# Side-chain swaps in a minibinder against the ribonuclease P protein component

The surface covered by this binder runs across several beta strands and onto the helices beside them. It offers an exposed strand edge and a patch of aromatic and aliphatic side chains, bordered by lysines and arginines. It belongs to the protein component of ribonuclease P from Eubacteriales. All structures and outcomes described here were computed, and none was measured.

Target sequence: MKRFPSMKSNEEFQHCYKKGKSYANAYFVMLIVENGLDYSRLGISCSKKVGNSVVRHGISRKLREIFRLHKEIKEGLDIVLVVRQKVAFASYSELEIAYLDLCSRHHILSNGEKF

Starting binder, 86 residues: QKKLKMKKKVKKFMNLFADLPVEEMKKNPEEDEDEKVVDFDEVAKKIAKKLGGLKKAMKIVMKLAKSDKKRKDLLIFAYEQLLDLQ

Here is the predicted structure of the unmutated complex.
């Protein structure tokens, strides 16, 4: 039984930082690179300044849920979210809107059309 | 040649950024592997040192952000981390 489809190694994060295209808003920097798989993966890079481990885990759980629930995202992508300090006080709704904003700017939403 | 020298600095910067420290100490196995805790102050200090000091690093990183359309927003984030060290 697989846990959440996630990026696991430092090398995978490093590849995304080095090769990925980036867009940012007040909540995240989103980096995306094609991974060659038939599914997408999420990696979360959280600043130590965002909060203690309880706060950071809460944020990560919300982001994983948002990622899991939005099936309109293209597959085959490694997606890294660099979490900025403002996230510590954001509601789930605010995080979801911010996530989808960056997905739209990256043009990775599959609104019934496949690429 | 300025363009080639700038390309080498971009590569060096991206390599430093790609080597971000990944262990803020994780103490239990229940934490997800997709979570990396990063000390961006330490990353910014490392970048500043490698690029010849904080003031010089800020100038270089902003110049890179203006020229690297693909990674612009990551580079602006890096600039903000350097700015926070002032």
């Amino acid at each position: 039984m697989k846990r959440f489809p996630s990026m696991k190694s430092n090398e995978e994060f490093q590849h995304c930082y080095k090769k990925g295209k980036s867009y940012a808003n007040a909540y995240f920097v989103m980096l995306i690179v094609e991974n060659g798989l038939d599914y997408s993966r999420l990696g979360i890079s959280c600043s130590k300044k965002v909060g203690n481990s309880v706060v950071r885990h809460g944020i990560s759980r919300k982001l994983r849920e948002i990622f899991r629930l939005h099936k309109e995202i293209k597959e085959g992508l490694d997606i890294v979210l660099v979490v900025r300090q403002k996230v510590a006080f954001a509601s789930y709704s605010e995080l979801e809107i911010a996530y989808l904003d960056l997905c739209s700017r990256h043009h990775i939403l599959s609104n019934g059309e496949k690429f | 040649q300025k363009k080639l020298k700038m390309k080498k600095k971009v590569k060096k910067f991206m390599n430093l950024f790609a080597d971000l420290p990944v262990e803020e100490m994780k103490k239990n196995p229940e934490e997800d592997e997709d979570e990396k805790v990063v000390d961006f102050d330490e990353v910014a200090k490392k970048i500043a040192k490698k690029l010849g000091g904080l003031k010089k690093a800020m100038k270089i990183v902003m110049k890179l952000a203006k020229s690297d359309k693909k990674r612009k927003d990551l580079l602006i984030f890096a600039y903000e981390q350097l700015l926070d060290l002032q």

In the starting model, a short binder strand paired with target I44 to K48, while the binder's first and fourth helices met around target Y17. At each step a script made one swap in the parent sequence, meaning the best design up to that point.

## Step 1: F77I

F77I, in the binder's fourth helix, was predicted to bind far worse. The phenylalanine had rested against target V29 and V82, whereas the variant could not be placed reliably on the target. Isoleucine is shorter and branches close to the backbone, so it may have failed to reach these valines. F77 stayed.

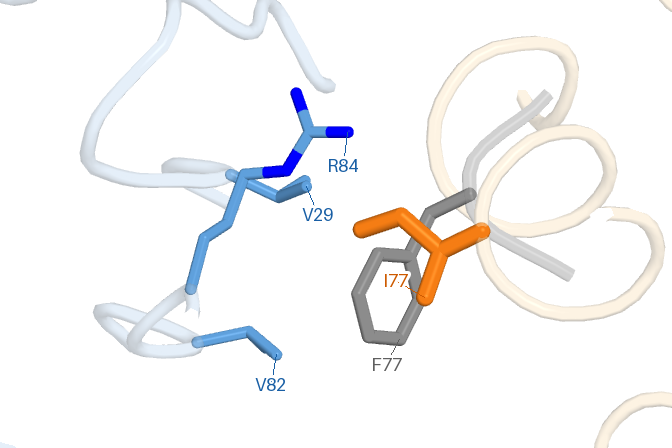
F77I near target V29, V82 and R84, with the old side chain in gray, the new one in orange and target residues in blue. Throughout, dashed lines are the polar contacts of just the one model drawn; a bond that most other predictions lack is treated as absent in the text.

## Step 2: F77M

Methionine at the same position, F77M, gave a predicted loss and was dropped. It still reached target V29 and V82, so the contacts alone do not explain the result. A flexible chain probably covers this hydrophobic patch less well than a broad, rigid ring.

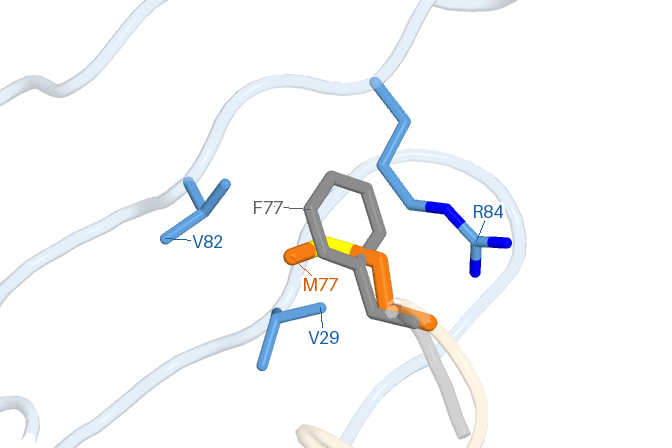
F77M beside target V29, V82 and R84.

## Step 3: D73Q

Predicted affinity was far lower with D73Q, also in the fourth helix. The aspartate had lain along target S22, Y23 and A24, hydrogen bonding to the A24 backbone and forming a salt bridge with target R105. No dependable binding arrangement emerged for glutamine, whose extra length may fit poorly so close to the strand. D73 was retained.

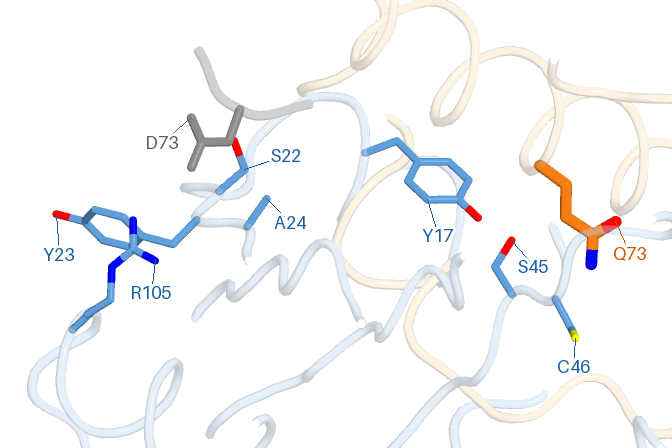
D73Q laid onto the earlier design's pose, with target residues including S22, Y23, A24 and R105.

## Step 4: F17G

F17G, in the first helix, produced a large predicted loss and was rejected. Binder F17 had leaned against target Y17, and without it the placement of the binder became uncertain. Glycine both removes the ring and tends to destabilize helices, and either effect could be responsible.

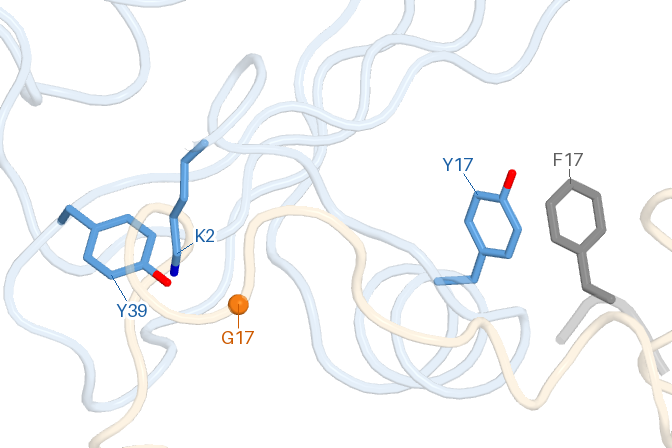
F17G laid onto the earlier design's pose, with target K2, Y17 and Y39.

## Step 5: D41W

The second-helix swap D41W was far inferior by the score, so D41 stayed. A salt bridge with target K49 gave way to simple packing against that lysine. Contacts along the binder strand also shifted, with K36 leaving target F13 and V37 leaving target R56. The lost charge, the added bulk or both may have unsettled the fit.

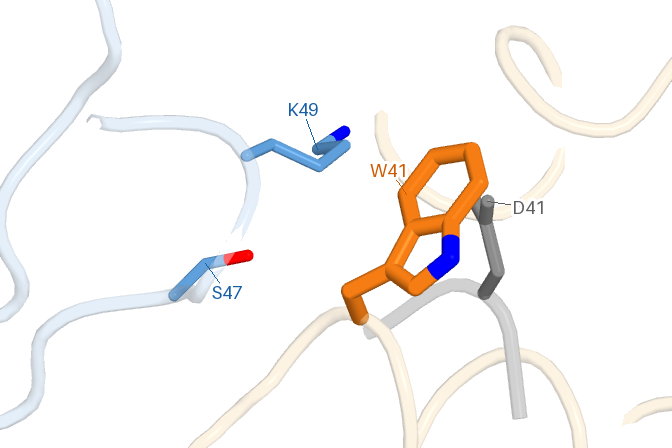
D41W next to target S47 and K49.

## Step 6: R71H

With R71H in the fourth helix, the design was predicted to bind better. Histidine kept the hydrogen bond that arginine had made to the backbone of target K18. Elsewhere, binder E35 gained a salt bridge with target R56, binder K36 bonded to the backbone of target K8, and binder K70 settled against target K19. Removing a positive charge beside several target lysines plausibly eased repulsion. R71H entered the parent sequence.

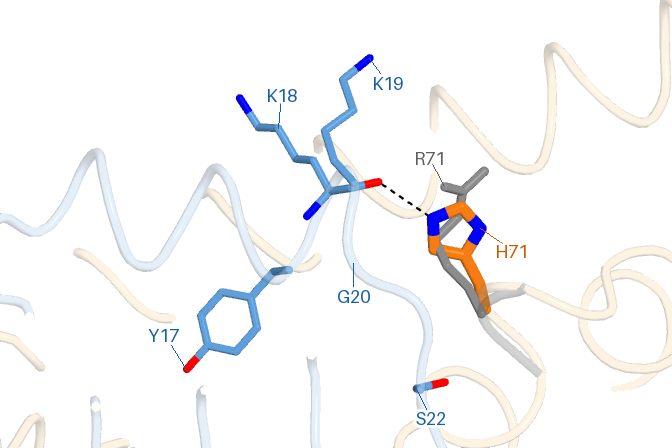
R71H among target Y17, K18, K19, G20 and S22.

## Step 7: D32N

D32N, in the loop before the binder strand, left predicted affinity about the same. The aspartate had no consistent partner, while asparagine hydrogen bonded to target H57, and binder E23 picked up a salt bridge with target K48. Exposed polar contacts compete with water, which may be why these added little. The swap was not kept.

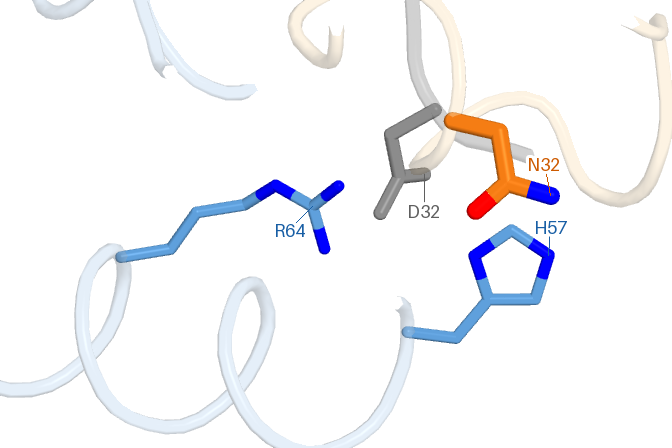
D32N with target H57 and R64.

## Step 8: D73A

D73A was predicted to be harmless, though it brought no gain and was not adopted. Alanine lost the hydrogen bond to target A24, but kept the backbone bond to target S22 and the fit along S22 to A24. Taken with D73Q, which was tried on an earlier parent sequence, this suggests that compact size matters more here than charge.

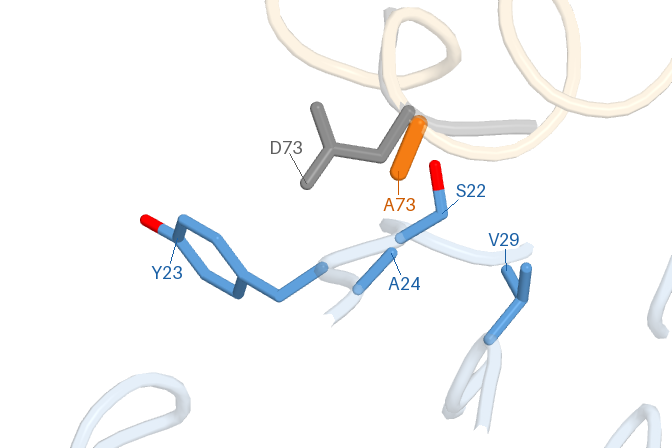
D73A against target S22, Y23, A24 and V29.

## Step 9: E33K

Reversing a loop charge with E33K made no real difference to the score. Glutamate had only grazed target M7 and K8, and lysine found no lasting partner. The position seems too loosely engaged for its charge to matter much, and E33 remained.

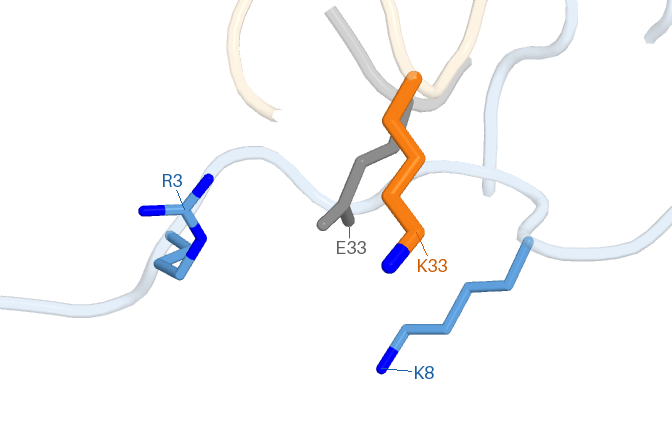
E33K near target R3 and K8.

## Step 10: M25L

M25L, in the first helix, was predicted to be neutral and was set aside. Neither side chain held a persistent contact with the target in this comparison. Binder K36 lost its hydrogen bond to target N10 at no evident cost.

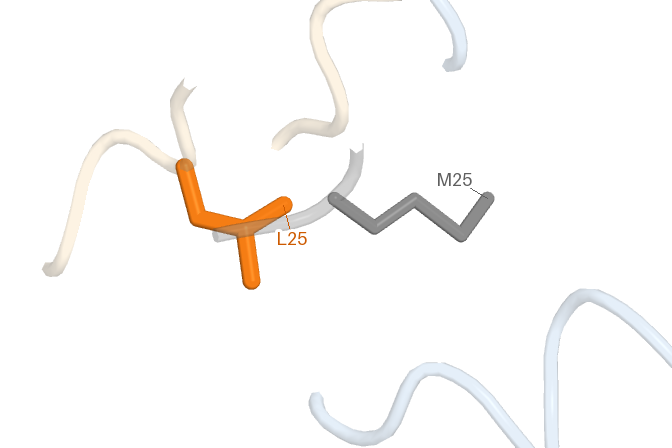
M25L with the old binder laid onto the new pose and no target residue close enough to be drawn.

## Step 11: D34L

Predicted binding held roughly level with D34L, just before the binder strand. Aspartate had touched target S6, formed a salt bridge with target R64 and paired its backbone with target I44. Leucine gave these up and lay against target K8 and S9. Binder E33 took over the bridge to R64, which may have offset the losses. The parent sequence was unchanged.

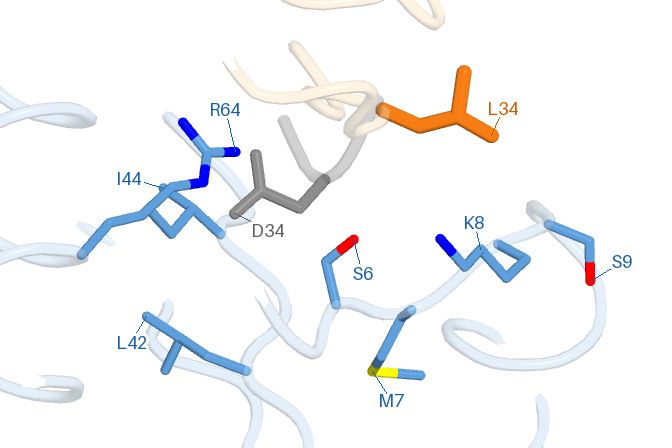
D34L with target residues including S6, K8, S9, I44 and R64.

## Step 12: D34G

Glycine at that position, D34G, brought a predicted gain and was carried forward. It gave up the salt bridge with target R64, but kept the backbone pairing with target I44 and added one with target M7. Binder D32 also gained a hydrogen bond to target H57. Glycine can adopt backbone angles that are costly for aspartate and leucine, so it may ease the turn into the strand.

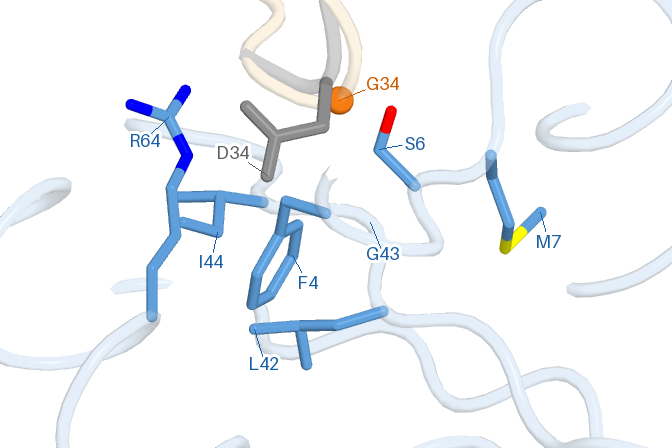
D34G with target residues including S6, M7, I44 and R64.

## Step 13: P21A

P21A, in the first helix, was superior by the score and joined the parent sequence. Both residues sat against target Y17, and the changes lay elsewhere. Binder D19 gained a salt bridge with target K18, and binder N28 a hydrogen bond to target K48. Against that, binder K11 came close to the like-charged target K19, and the recently gained bonds to target M7 and H57 disappeared. Proline lacks the amide hydrogen that a helix uses, so alanine probably allowed a more regular helix.

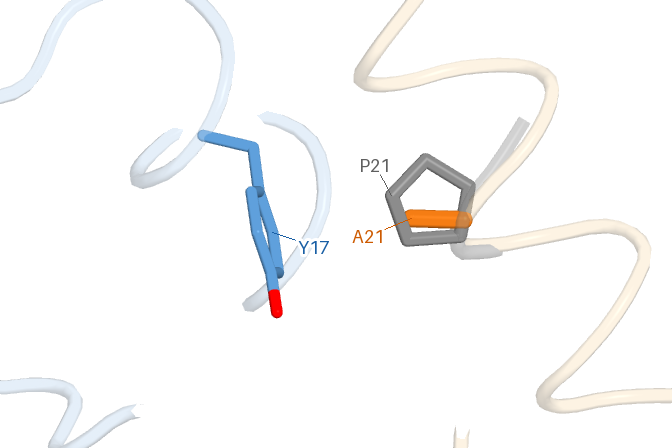
P21A beside target Y17.

## Step 14: N15Q

Lengthening a first-helix amide with N15Q gave neither a predicted gain nor a loss. Glutamine stayed against target K18 and added a hydrogen bond to it, while binder D19 lost its salbridge with the same lysine. One polar partner seems to have replaced another, and N15 was retained.

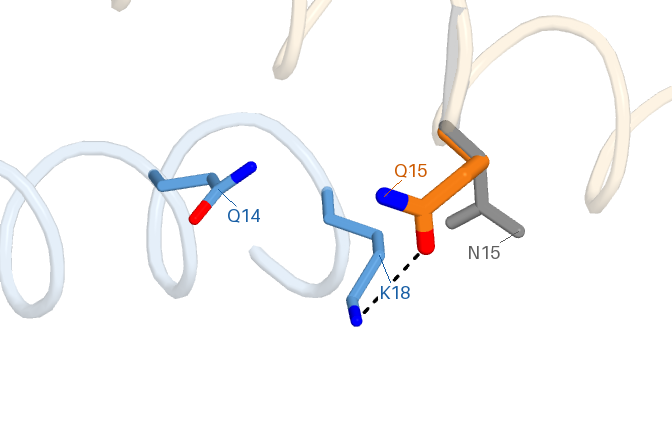
N15Q with target Q14 and K18.

## Step 15: A21I

A21I was predicted to bind about as well as the parent sequence and was not kept. Isoleucine touched target Y17 as alanine had, but binder F17 and M25 both lost contact with that ring. The larger side chain may simply have displaced its neighbors.

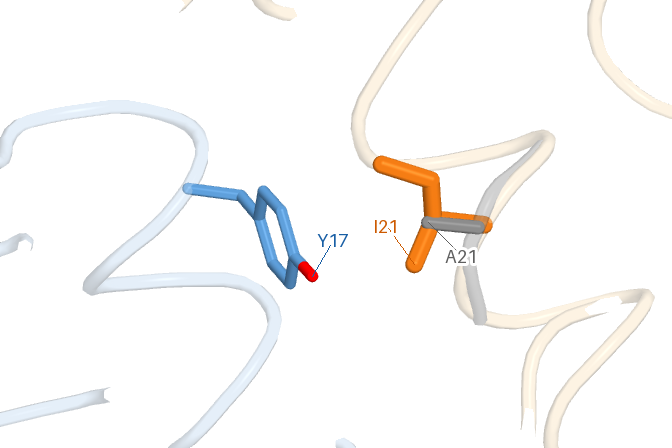
A21I against target Y17.

## Step 16: E35S

The strand swap E35S left the score essentially unchanged. Glutamate had hydrogen bonded to target H57 and formed a salt bridge with target R64, whereas serine bonded to target S60. A small polar group apparently serves about as well here, but E35 stayed.

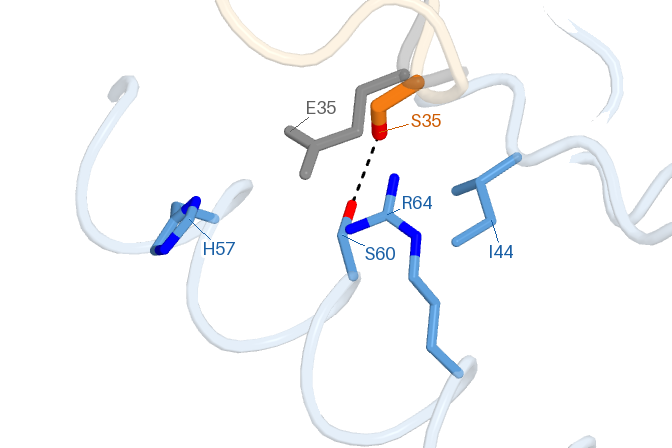
E35S among target I44, H57, S60 and R64.

## Step 17: K55E

K55E, in the third helix, had little effect on predicted affinity and was not adopted. Neither residue engaged the target, so the added negative charge was probably too remote to help. Binder E35 traded target R64 for S60 without apparent consequence.

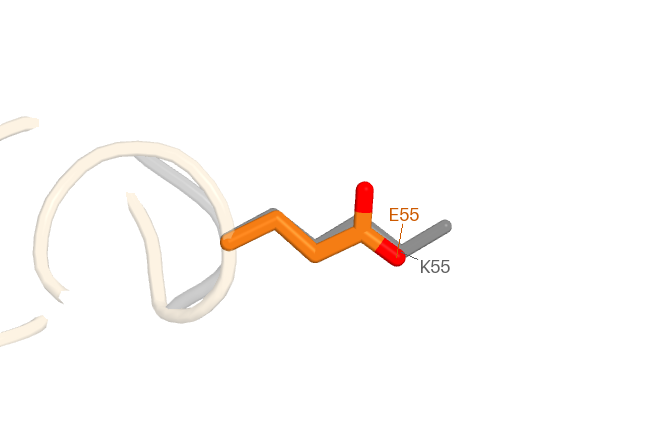
K55E, with no target residue near enough to be drawn.

## Step 18: K36L

K36L, in the binder strand, was predicted to be harmful. Leucine preserved the backbone pairing with target I44 and C46 and the contact with target F13, but lost lysine's hydrogen bonds to target N10 and the K8 backbone. Binder D32 also lost a salt bridge with target R64. Lysine likely suits this site because it combines a nonpolar stem with a polar tip, and it was retained.

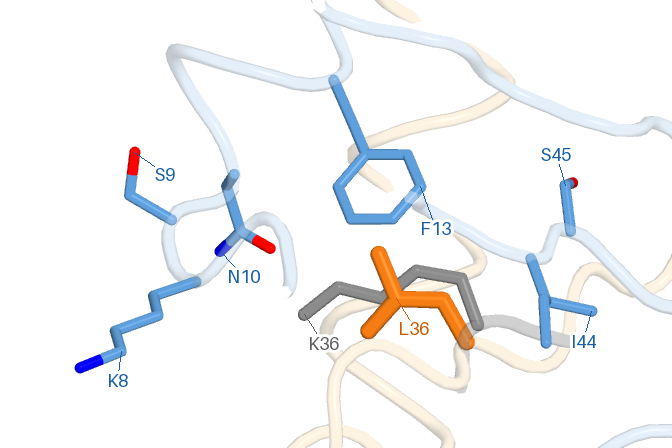
K36L with target residues including K8, N10, F13 and I44.

## The resulting design: P21A/D34G/R71H

The best design overall carried P21A/D34G/R71H. It was predicted to bind far better than the starting binder, and its interface was modelled with confidence.

Final sequence: QKKLKMKKKVKKFMNLFADLAVEEMKKNPEEDEGEKVVDFDEVAKKIAKKLGGLKKAMKIVMKLAKSDKKHKDLLIFAYEQLLDLQ

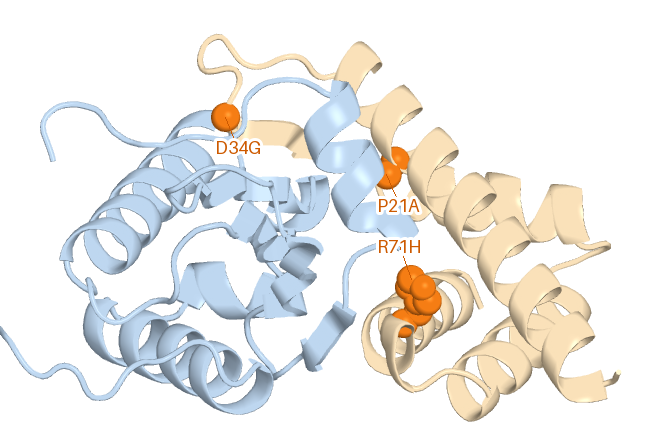
The whole final complex, with the target in pale blue, the binder in pale orange and the side chains changed by P21A/D34G/R71H as orange spheres.

## What this target wants from a binder

The predictions favor aromatic side chains at binder positions 77, over target V29 and V82, and 17, against target Y17. Binder F40 and L74 shared this hydrophobic surface, although neither was varied. The models also paired the binder strand with target I44 to K48, and preferred lysine to leucine at binder 36 and aspartate to tryptophan at binder 41, opposite target K49.

Around these anchors, the predictions favor a binder with glycine at 34, alanine or isoleucine over proline at 21, histidine over arginine at 71, and a compact aspartate or alanine at 73. The swaps tried at binder 15, 25, 32, 33, 35 and 55 mattered little, even when they added a hydrogen bond. The changes to avoid, by these predictions, are removing the rings at 17 and 77, lengthening the side chain at 73, and putting hydrophobic residues in place of the charges at 36 and 41.